Designing a minibinder against a Flavobacteriia sigma-70 factor

The target is the DNA-directed RNA polymerase sigma-70 factor from Flavobacteriia, or possibly one domain of it: MTLENIILEAKKGKRNAQNAVIEVLWNKVYHYVYNKIRNEEEAEDIAIETFTKVFTKLKLYNEDFDFTTWVISIAHNTMIDHIRKSSKLNISIDDGRNLLEILEDHPSPEEHLILKQDNDTLIKAIAKLREPYQRIIELRYIEDKTYKEIAEELNLSLPNVKVRLLRAKQLLTEVMQNNI

The starting binder has 64 residues and two helices: SRAELRKRYGNIIVIYMNQLPELMALAKYLVESGAISKEEGEQLVQDKIKIIRYPVRLWRKLAQ

This is the structural model for those sequences.
């Protein structure tokens, strides 16, 4: 059964298809959120709400857009809502990160492309980058480190981490888009 | 088997996720009518999400 067929059946409310959507995408959604808030229980809660919204909004999904990208956009917005309520709901923000940092790390075309790759494709693309870009991408997407942890490990300021990571993501997506 | 049990919890998770929109609509109605505060409405939804977390954690562990 193709992903397109799973989506069509999930739009009809077929529970086996909805289960298949969760099976395919849970890890991507959970790790996207966990990499930003670094709390397992809160990341689980945000992922649960994300899939609830996916199924509610699935009739609005435009098949011209990448489905994983669309789901991650819902996850991002759900996460931002939870962070803004953190004092009321005990959602913790990981060490040294604040709401502004999380908002600045919003889903971009590059971020969405990176997050939808399988591990083998991602590892091969990373290997094609020059060393300063290869290392920062590995720290971010393979080792799941926060911007603050990357800054400490690479002896860089937070703004410099953001700039280097932005450039590294652009280069990575160029490599991925040029592969067949 | 672990695979059969994991499938059953996956189905339970989907059932709960399909129930959550109706609770969200009820919470919104109660807030708009003044029966509960906005904060109380948000807590009702969060409490339901916490309940869904239990079968999710079991479903995840059975994949290990």
């Amino acid at each position: 059964m193709t992903l397109e067929n799973i989506i069509l059946e999930a739009k009809k409310g077929k529970r086996n298809a909805q289960n298949a959507v969760i099976e395919v995408l849970w890890n991507k959604v959970y790790h996207y959120v966990y990499n930003k808030i670094r709390n397992e229980e809160e990341a689980e809660d945000i992922a649960i709400e994300t899939f609830t919204k996916v199924f509610t909004k699935l009739k609005l999904y435009n098949e011209d857009f990448d489905f994983t990208t669309w789901v991650i956009s819902i996850a991002h917005n759900t996460m931002i809502d939870h962070i803004r309520k953190s004092s009321k709901l005990n959602i913790s923000i990981d060490d040294g990160r604040n709401l502004l940092e999380i908002l600045e790390d919003h889903p971009s075309p590059e971020e969405h492309l990176i997050l939808k790759q399988d591990n083998d494709t991602l590892i091969k693309a990373i290997a094609k980058l020059r060393e300063p870009y290869q290392r920062i991408i590995e720290l971010r997407y393979i080792e799941d480190k926060t911007y603050k942890e990357i800054a400490e490990e690479l002896n860089l300021s937070l703004p410099n981490v953001k700039v280097r990571l932005l450039r590294a993501k652009q280069l990575l997506t160029e490599v991925m888009q040029n592969n067949i | 088997s672990r695979a059969e049990l994991r499938k059953r919890y996956g189905n339970i998770i989907v059932i709960y996720m399909n129930q959550l929109p109706e609770l969200m609509a009820l919470a919104k109605y109660l807030v708009e009518s003044g029966a509960i505060s906005k904060e109380e409405g948000e807590q009702l939804v969060q409490d339901k999400i916490k309940i869904i977390r239990y079968p999710v954690r079991l479903w995840r562990k059975l994949a290990q």

The site is helical and has both hydrophobic and charged parts. Binder residues M17, I49, I52, V56 and W59 cover a patch formed by target I22, W26, I48 and F51. Beside it, binder R53, R57 and R60 pair with the acidic target residues E41, E44 and D45, while the binder's first helix runs past target R15, Q18, N19 and E23.

All structures and binding effects here come from prediction, not from laboratory measurement. Each trial makes substitutions in the reference, meaning the best design so far, and is compared with it.

Trial 1 introduces Q46L, R53K and R60K, which together are predicted to lower binding sharply. In the reference, binder Q46 grazes target H82, R53 forms salt bridges with E41 and D45, and R60 lies against W26 and Y30 while pairing with E44. The variant cannot be placed reliably on the target. Lysine keeps the charge but lacks arginine's flat, multiply hydrogen-bonding guanidinium group, which may matter, although no single substitution can be blamed here.

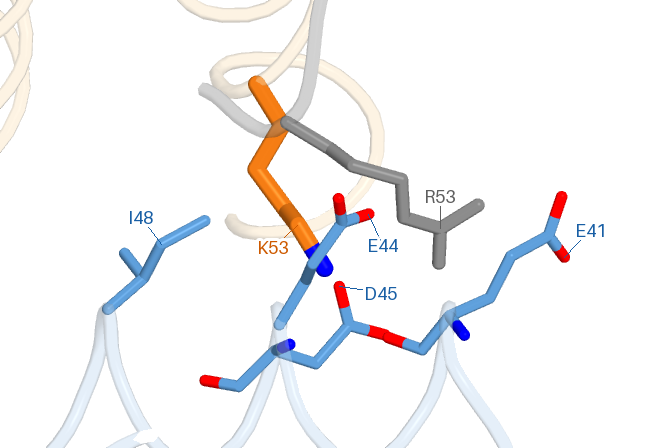
R53K laid onto the reference pose near target E41, E44, D45 and I48, with the old side chain gray, the new one orange and target residues blue. Here and below, any dashes link polar atoms that lie close in one sampled model; the text follows the consensus of the predictions, so the two can differ.

In trial 2, with the reference as the baseline, R6H, K7F and K50Q raise predicted affinity. Binder R6 forms a salt bridge with target E23, whereas H6 hydrogen-bonds to it and rests against it. K7 only brushes N19, while F7 lies against N16 and makes a backbone hydrogen bond to N19. Position 50 has no lasting contact either way, and binder N11 gains contact with target R15. A closer fit of the first helix is a plausible explanation, and all three substitutions are carried forward.

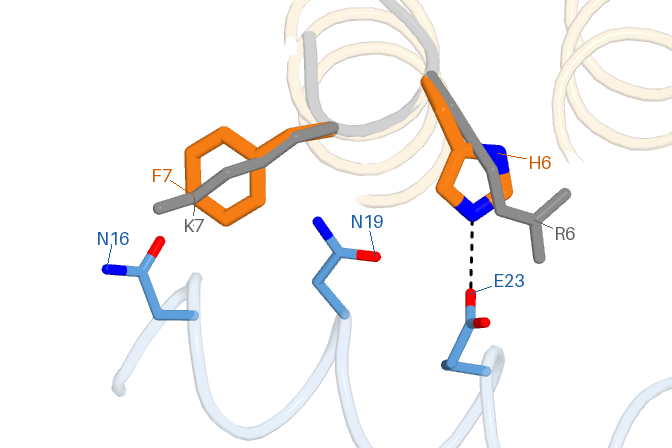
K7F and R6H near target N16, N19 and E23, with the old binder laid onto the new pose.

Following G10N, Q50V and R57Y in trial 3, the target is expected to be bound far worse than by the reference. Binder G10 sits just against target N19, Q50 makes no persistent contact, and R57 pairs with E44. No dependable pose emerges for the variant. Tyrosine cannot supply the salt bridge, and asparagine adds bulk close to the target, so either could contribute.

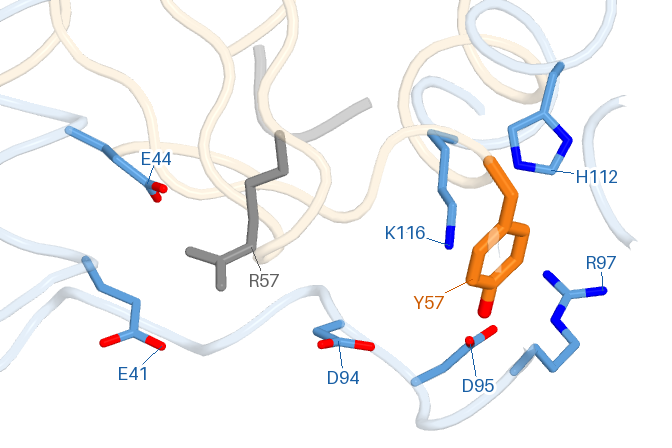
R57Y laid onto the reference pose, with target residues including E41 and E44.

The variant in trial 4, carrying Y9R, Q50R and R60Q, is modelled to bind much worse. Its placement is too uncertain to read new contacts. Of the three original binder residues, only R60 holds the target consistently, through Y30 and a salt bridge with E44. Losing that arginine is the natural suspect, but the other substitutions prevent a firm assignment.

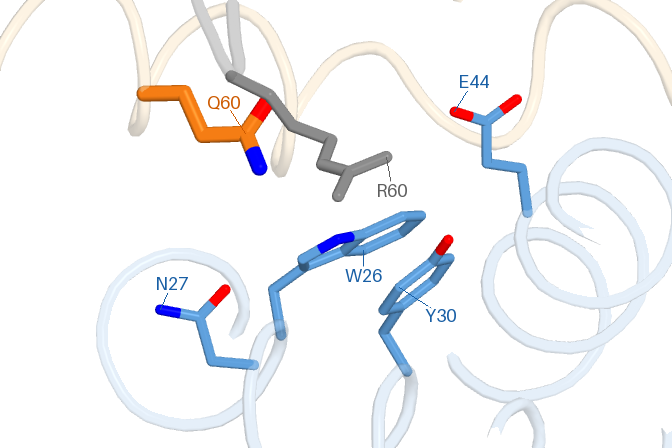
R60Q laid onto the reference pose near target W26, N27, Y30 and E44.

In trial 5, the prediction for L58F is a large loss of binding. Binder L58 has no stable contact with the target, yet the variant yields no trustworthy complex. The contacts do not explain this. The larger ring may disturb the helix around its interface neighbours R57 and W59.

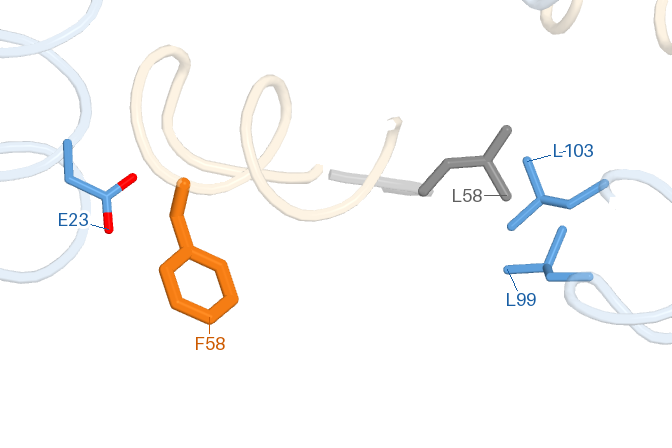
L58F laid onto the reference pose near target E23, L99 and L103.

Trial 6 introduces R53K alone, which is predicted to weaken binding greatly. Binder R53 lies along target E41 and E44 and pairs with D45, and with lysine the model finds no convincing pose. This substitution could therefore account for trial 1 by itself. Positive charge is evidently not enough, and the acidic cluster probably suits arginine's reach and hydrogen-bond geometry.

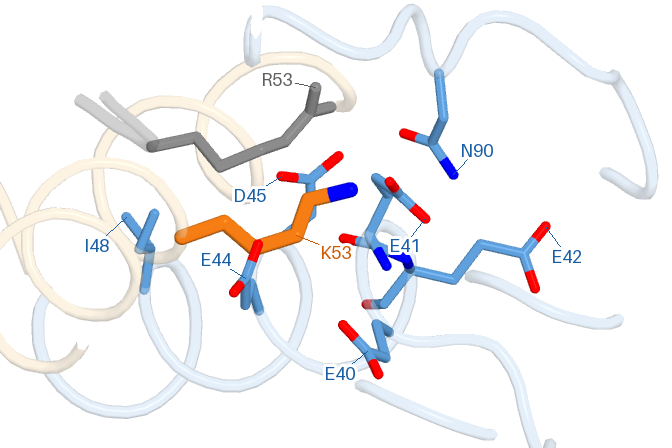
R53K laid onto the reference pose, with target residues including E41, E44 and D45.

Against the reference, I15T and E42Y in trial 7 raise computed affinity. The smaller T15 keeps only a slight version of the contact that binder I15 makes with target R15. E42 merely skims target K85, whereas Y42 hydrogen-bonds to H82 and lies against K85 and L89. Elsewhere, binder L5 meets target P109, Y16 hydrogen-bonds to Q117 and M17 reaches F55, while Q46 loses its hydrogen bond to D45. The wider contact may help, but the credit cannot be divided. Both substitutions are kept.

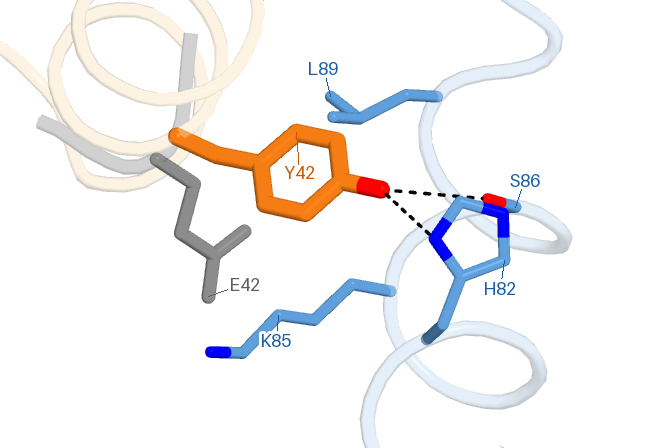
E42Y with target H82, K85, S86 and L89.

After P21G in trial 8, the target is predicted to be bound better than by the reference. Binder P21 rests on target T52, while G21 only lightly meets T52 and T56. Other binder residues move in: M17 reaches T52, M24 meets K53, and R53 pairs with E41. The contacts of binder L5, I12 and Y16 with target P109, E110 and Q117 disappear. Proline interrupts a helix's backbone hydrogen bonding, and removing its ring may let this helix settle more favorably. G21 joins the reference.

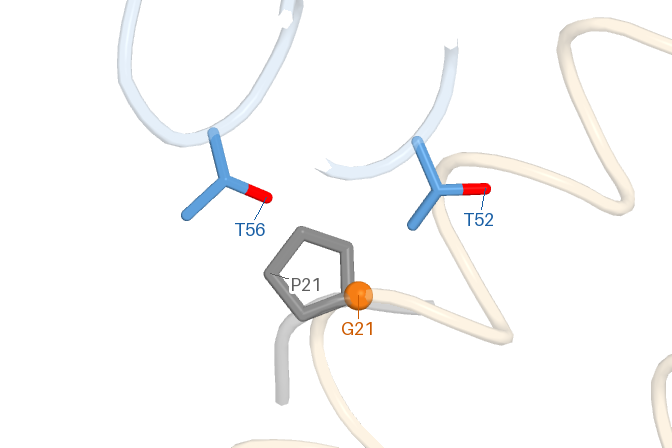
P21G with target T52 and T56.

The G10Q variant of trial 9 is expected to bind far worse. Glutamine makes fuller contact with target N19 than glycine does, but binder H6 loses its hydrogen bond and packing with E23, and F7 loses its backbone hydrogen bond to N19. The side chain seems to wedge the helix away, which would also fit G10N in trial 3. A contact gained at one position can cost more at its neighbours.

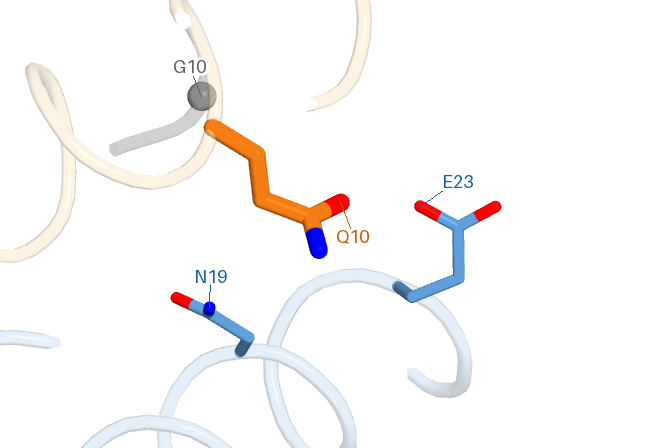
G10Q with target N19 and E23.

For Y42E in trial 10, the prediction is essentially no change in binding. Binder Y42 lies against target K85 and L89, while glutamate keeps only K85. The binder repositions, and its Q46 regains the hydrogen bond to target D45, perhaps in compensation. Tyrosine thus looks dispensable in this background, which cautions against crediting it with trial 7. The reference keeps Y42.

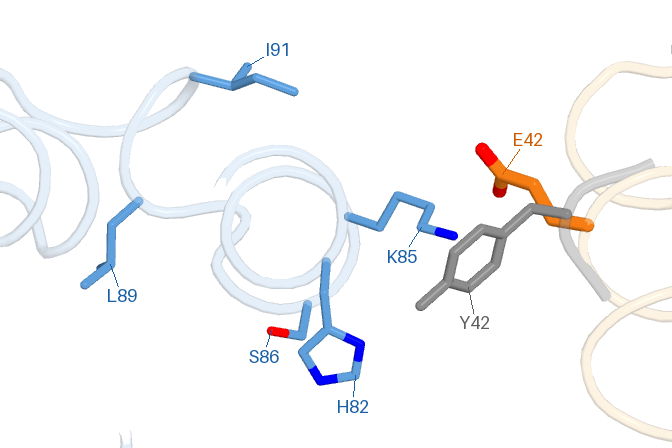
Y42E with target H82, K85, S86, L89 and I91.

Introducing L58V and L62I in trial 11 leaves predicted binding intact. Neither binder position engages the target consistently, before or after. Set beside trial 5, this suggests that position 58 accepts a smaller aliphatic side chain more readily than a bulky ring. Neither substitution is retained.

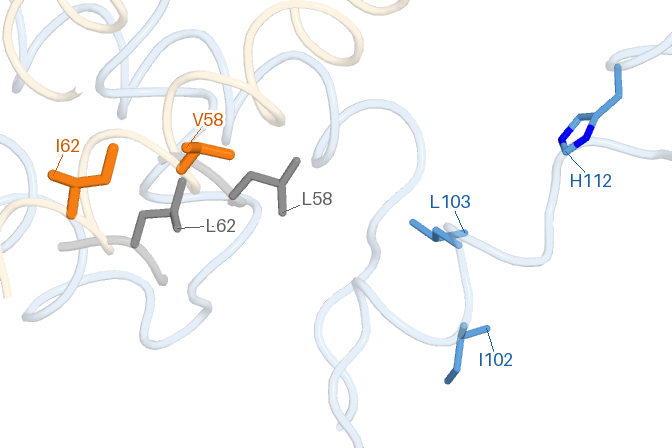
L58V and L62I with target I102, L103 and H112.

In trial 12, L30F and A35Q keep computed affinity near the reference level. Binder L30 touches target M176, and A35, in the loop, touches T173. Both contacts vanish as the binder adopts a different position. Since their loss has little effect, they are probably peripheral. The reference stands.

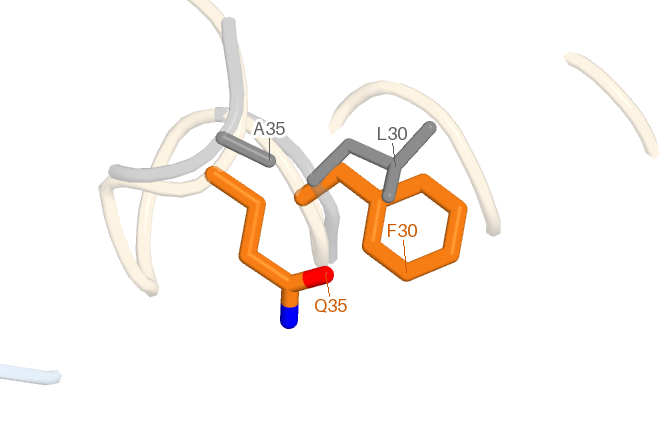
L30F and A35Q, with the old binder laid onto the new pose and no target residue close enough to draw.

Following L5Y in trial 13, the target is expected to be bound about as well as by the reference. Neither leucine nor tyrosine holds the target here. Binder M17 gains contact with target F55, while binder E40 comes near the like-charged target D118. These changes may be minor or may cancel, and L5 stays.

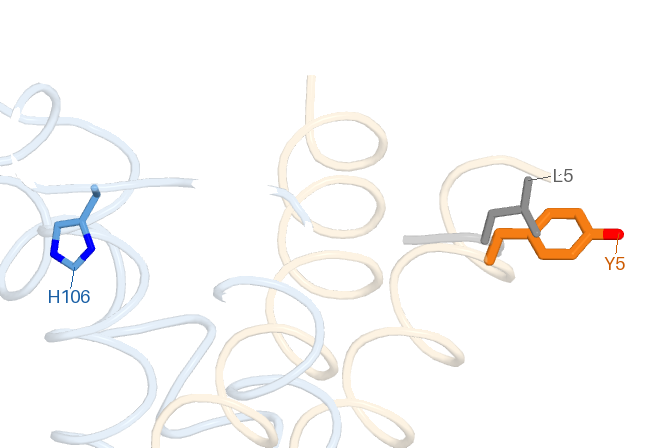
L5Y with target H106.

The variant in trial 14, with Q46R, V56I and R57N, is predicted to bind worse. Binder position 46 trades a glancing contact with target E49 for one with I91, and I56 covers W26 and I48 just as valine does. N57 touches L99 but gives up arginine's salt bridges with E41 and E44. Binder R60 also loses its packing against W26 and Y30, and H6 against E23, although M17 gains F55 and R53 gains E44. The lost charge pairing is a likely cause, consistent with trial 3, but position 57 is never changed alone.

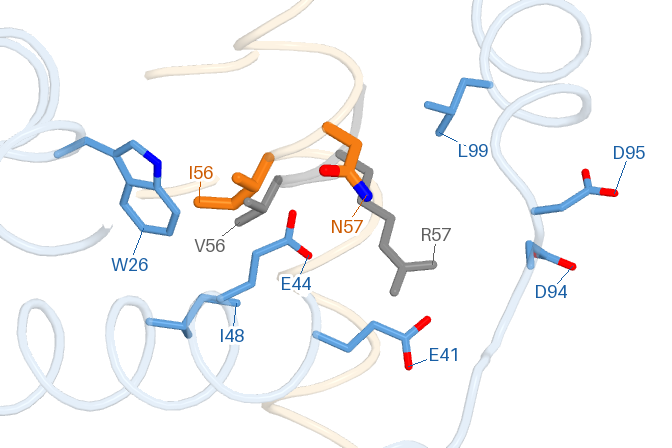
R57N and V56I, with target residues including W26, E41, E44, I48 and L99.

In trial 15, the prediction for R8M is no appreciable change in binding. Neither side chain forms a lasting contact with the target, so this charge appears to contribute little, unlike that of the arginines facing the acidic cluster. R8 remains.

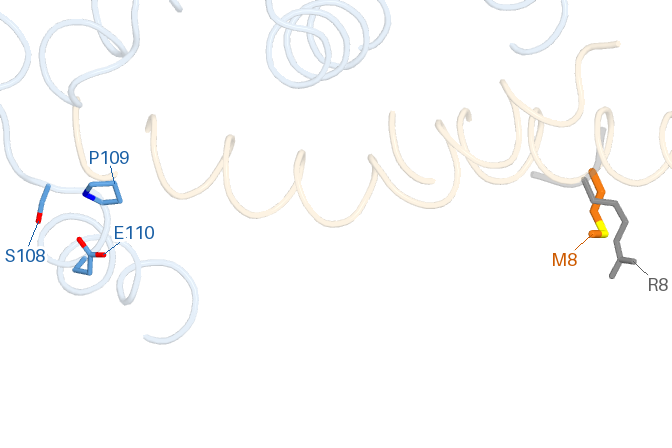
R8M with target S108, P109 and E110.

The best design overall comes from trial 8 and carries R6H, K7F, I15T, P21G, E42Y and K50Q. It is predicted to bind far better than the start, with a confidently modelled interface. Its sequence is: SRAELHFRYGNIIVTYMNQLGELMALAKYLVESGAISKEEGYQLVQDKIQIIRYPVRLWRKLAQ

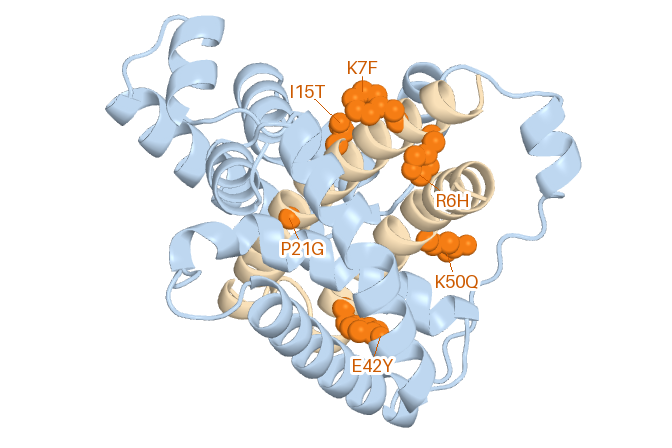
The final complex, with the target pale blue, the binder pale orange and the side chains that differ from the start as orange spheres.

The predictions favor a binder that meets target E41, E44 and D45 with arginines at positions 53, 57 and 60. The evidence is direct for R53, where even lysine is costly, and comes from combined substitutions for the other two. Next to them, hydrophobic M17, I49, I52, V56 and W59 cover the patch around target I22, W26, I48 and F51, a role inferred mainly from the modelled contacts.

Along the first helix, the predictions favor a close approach to target N16, N19 and E23, with H6 and F7 arriving together and N11 and N18 supplying hydrogen bonds to the target's amide side chains. Glycine is preferred at position 10, and over proline at position 21. Binder positions 5, 8, 30, 35, 42 and 62 tolerate the alternatives tried. The changes to avoid are replacing the interface arginines, crowding position 10 and putting phenylalanine at position 58.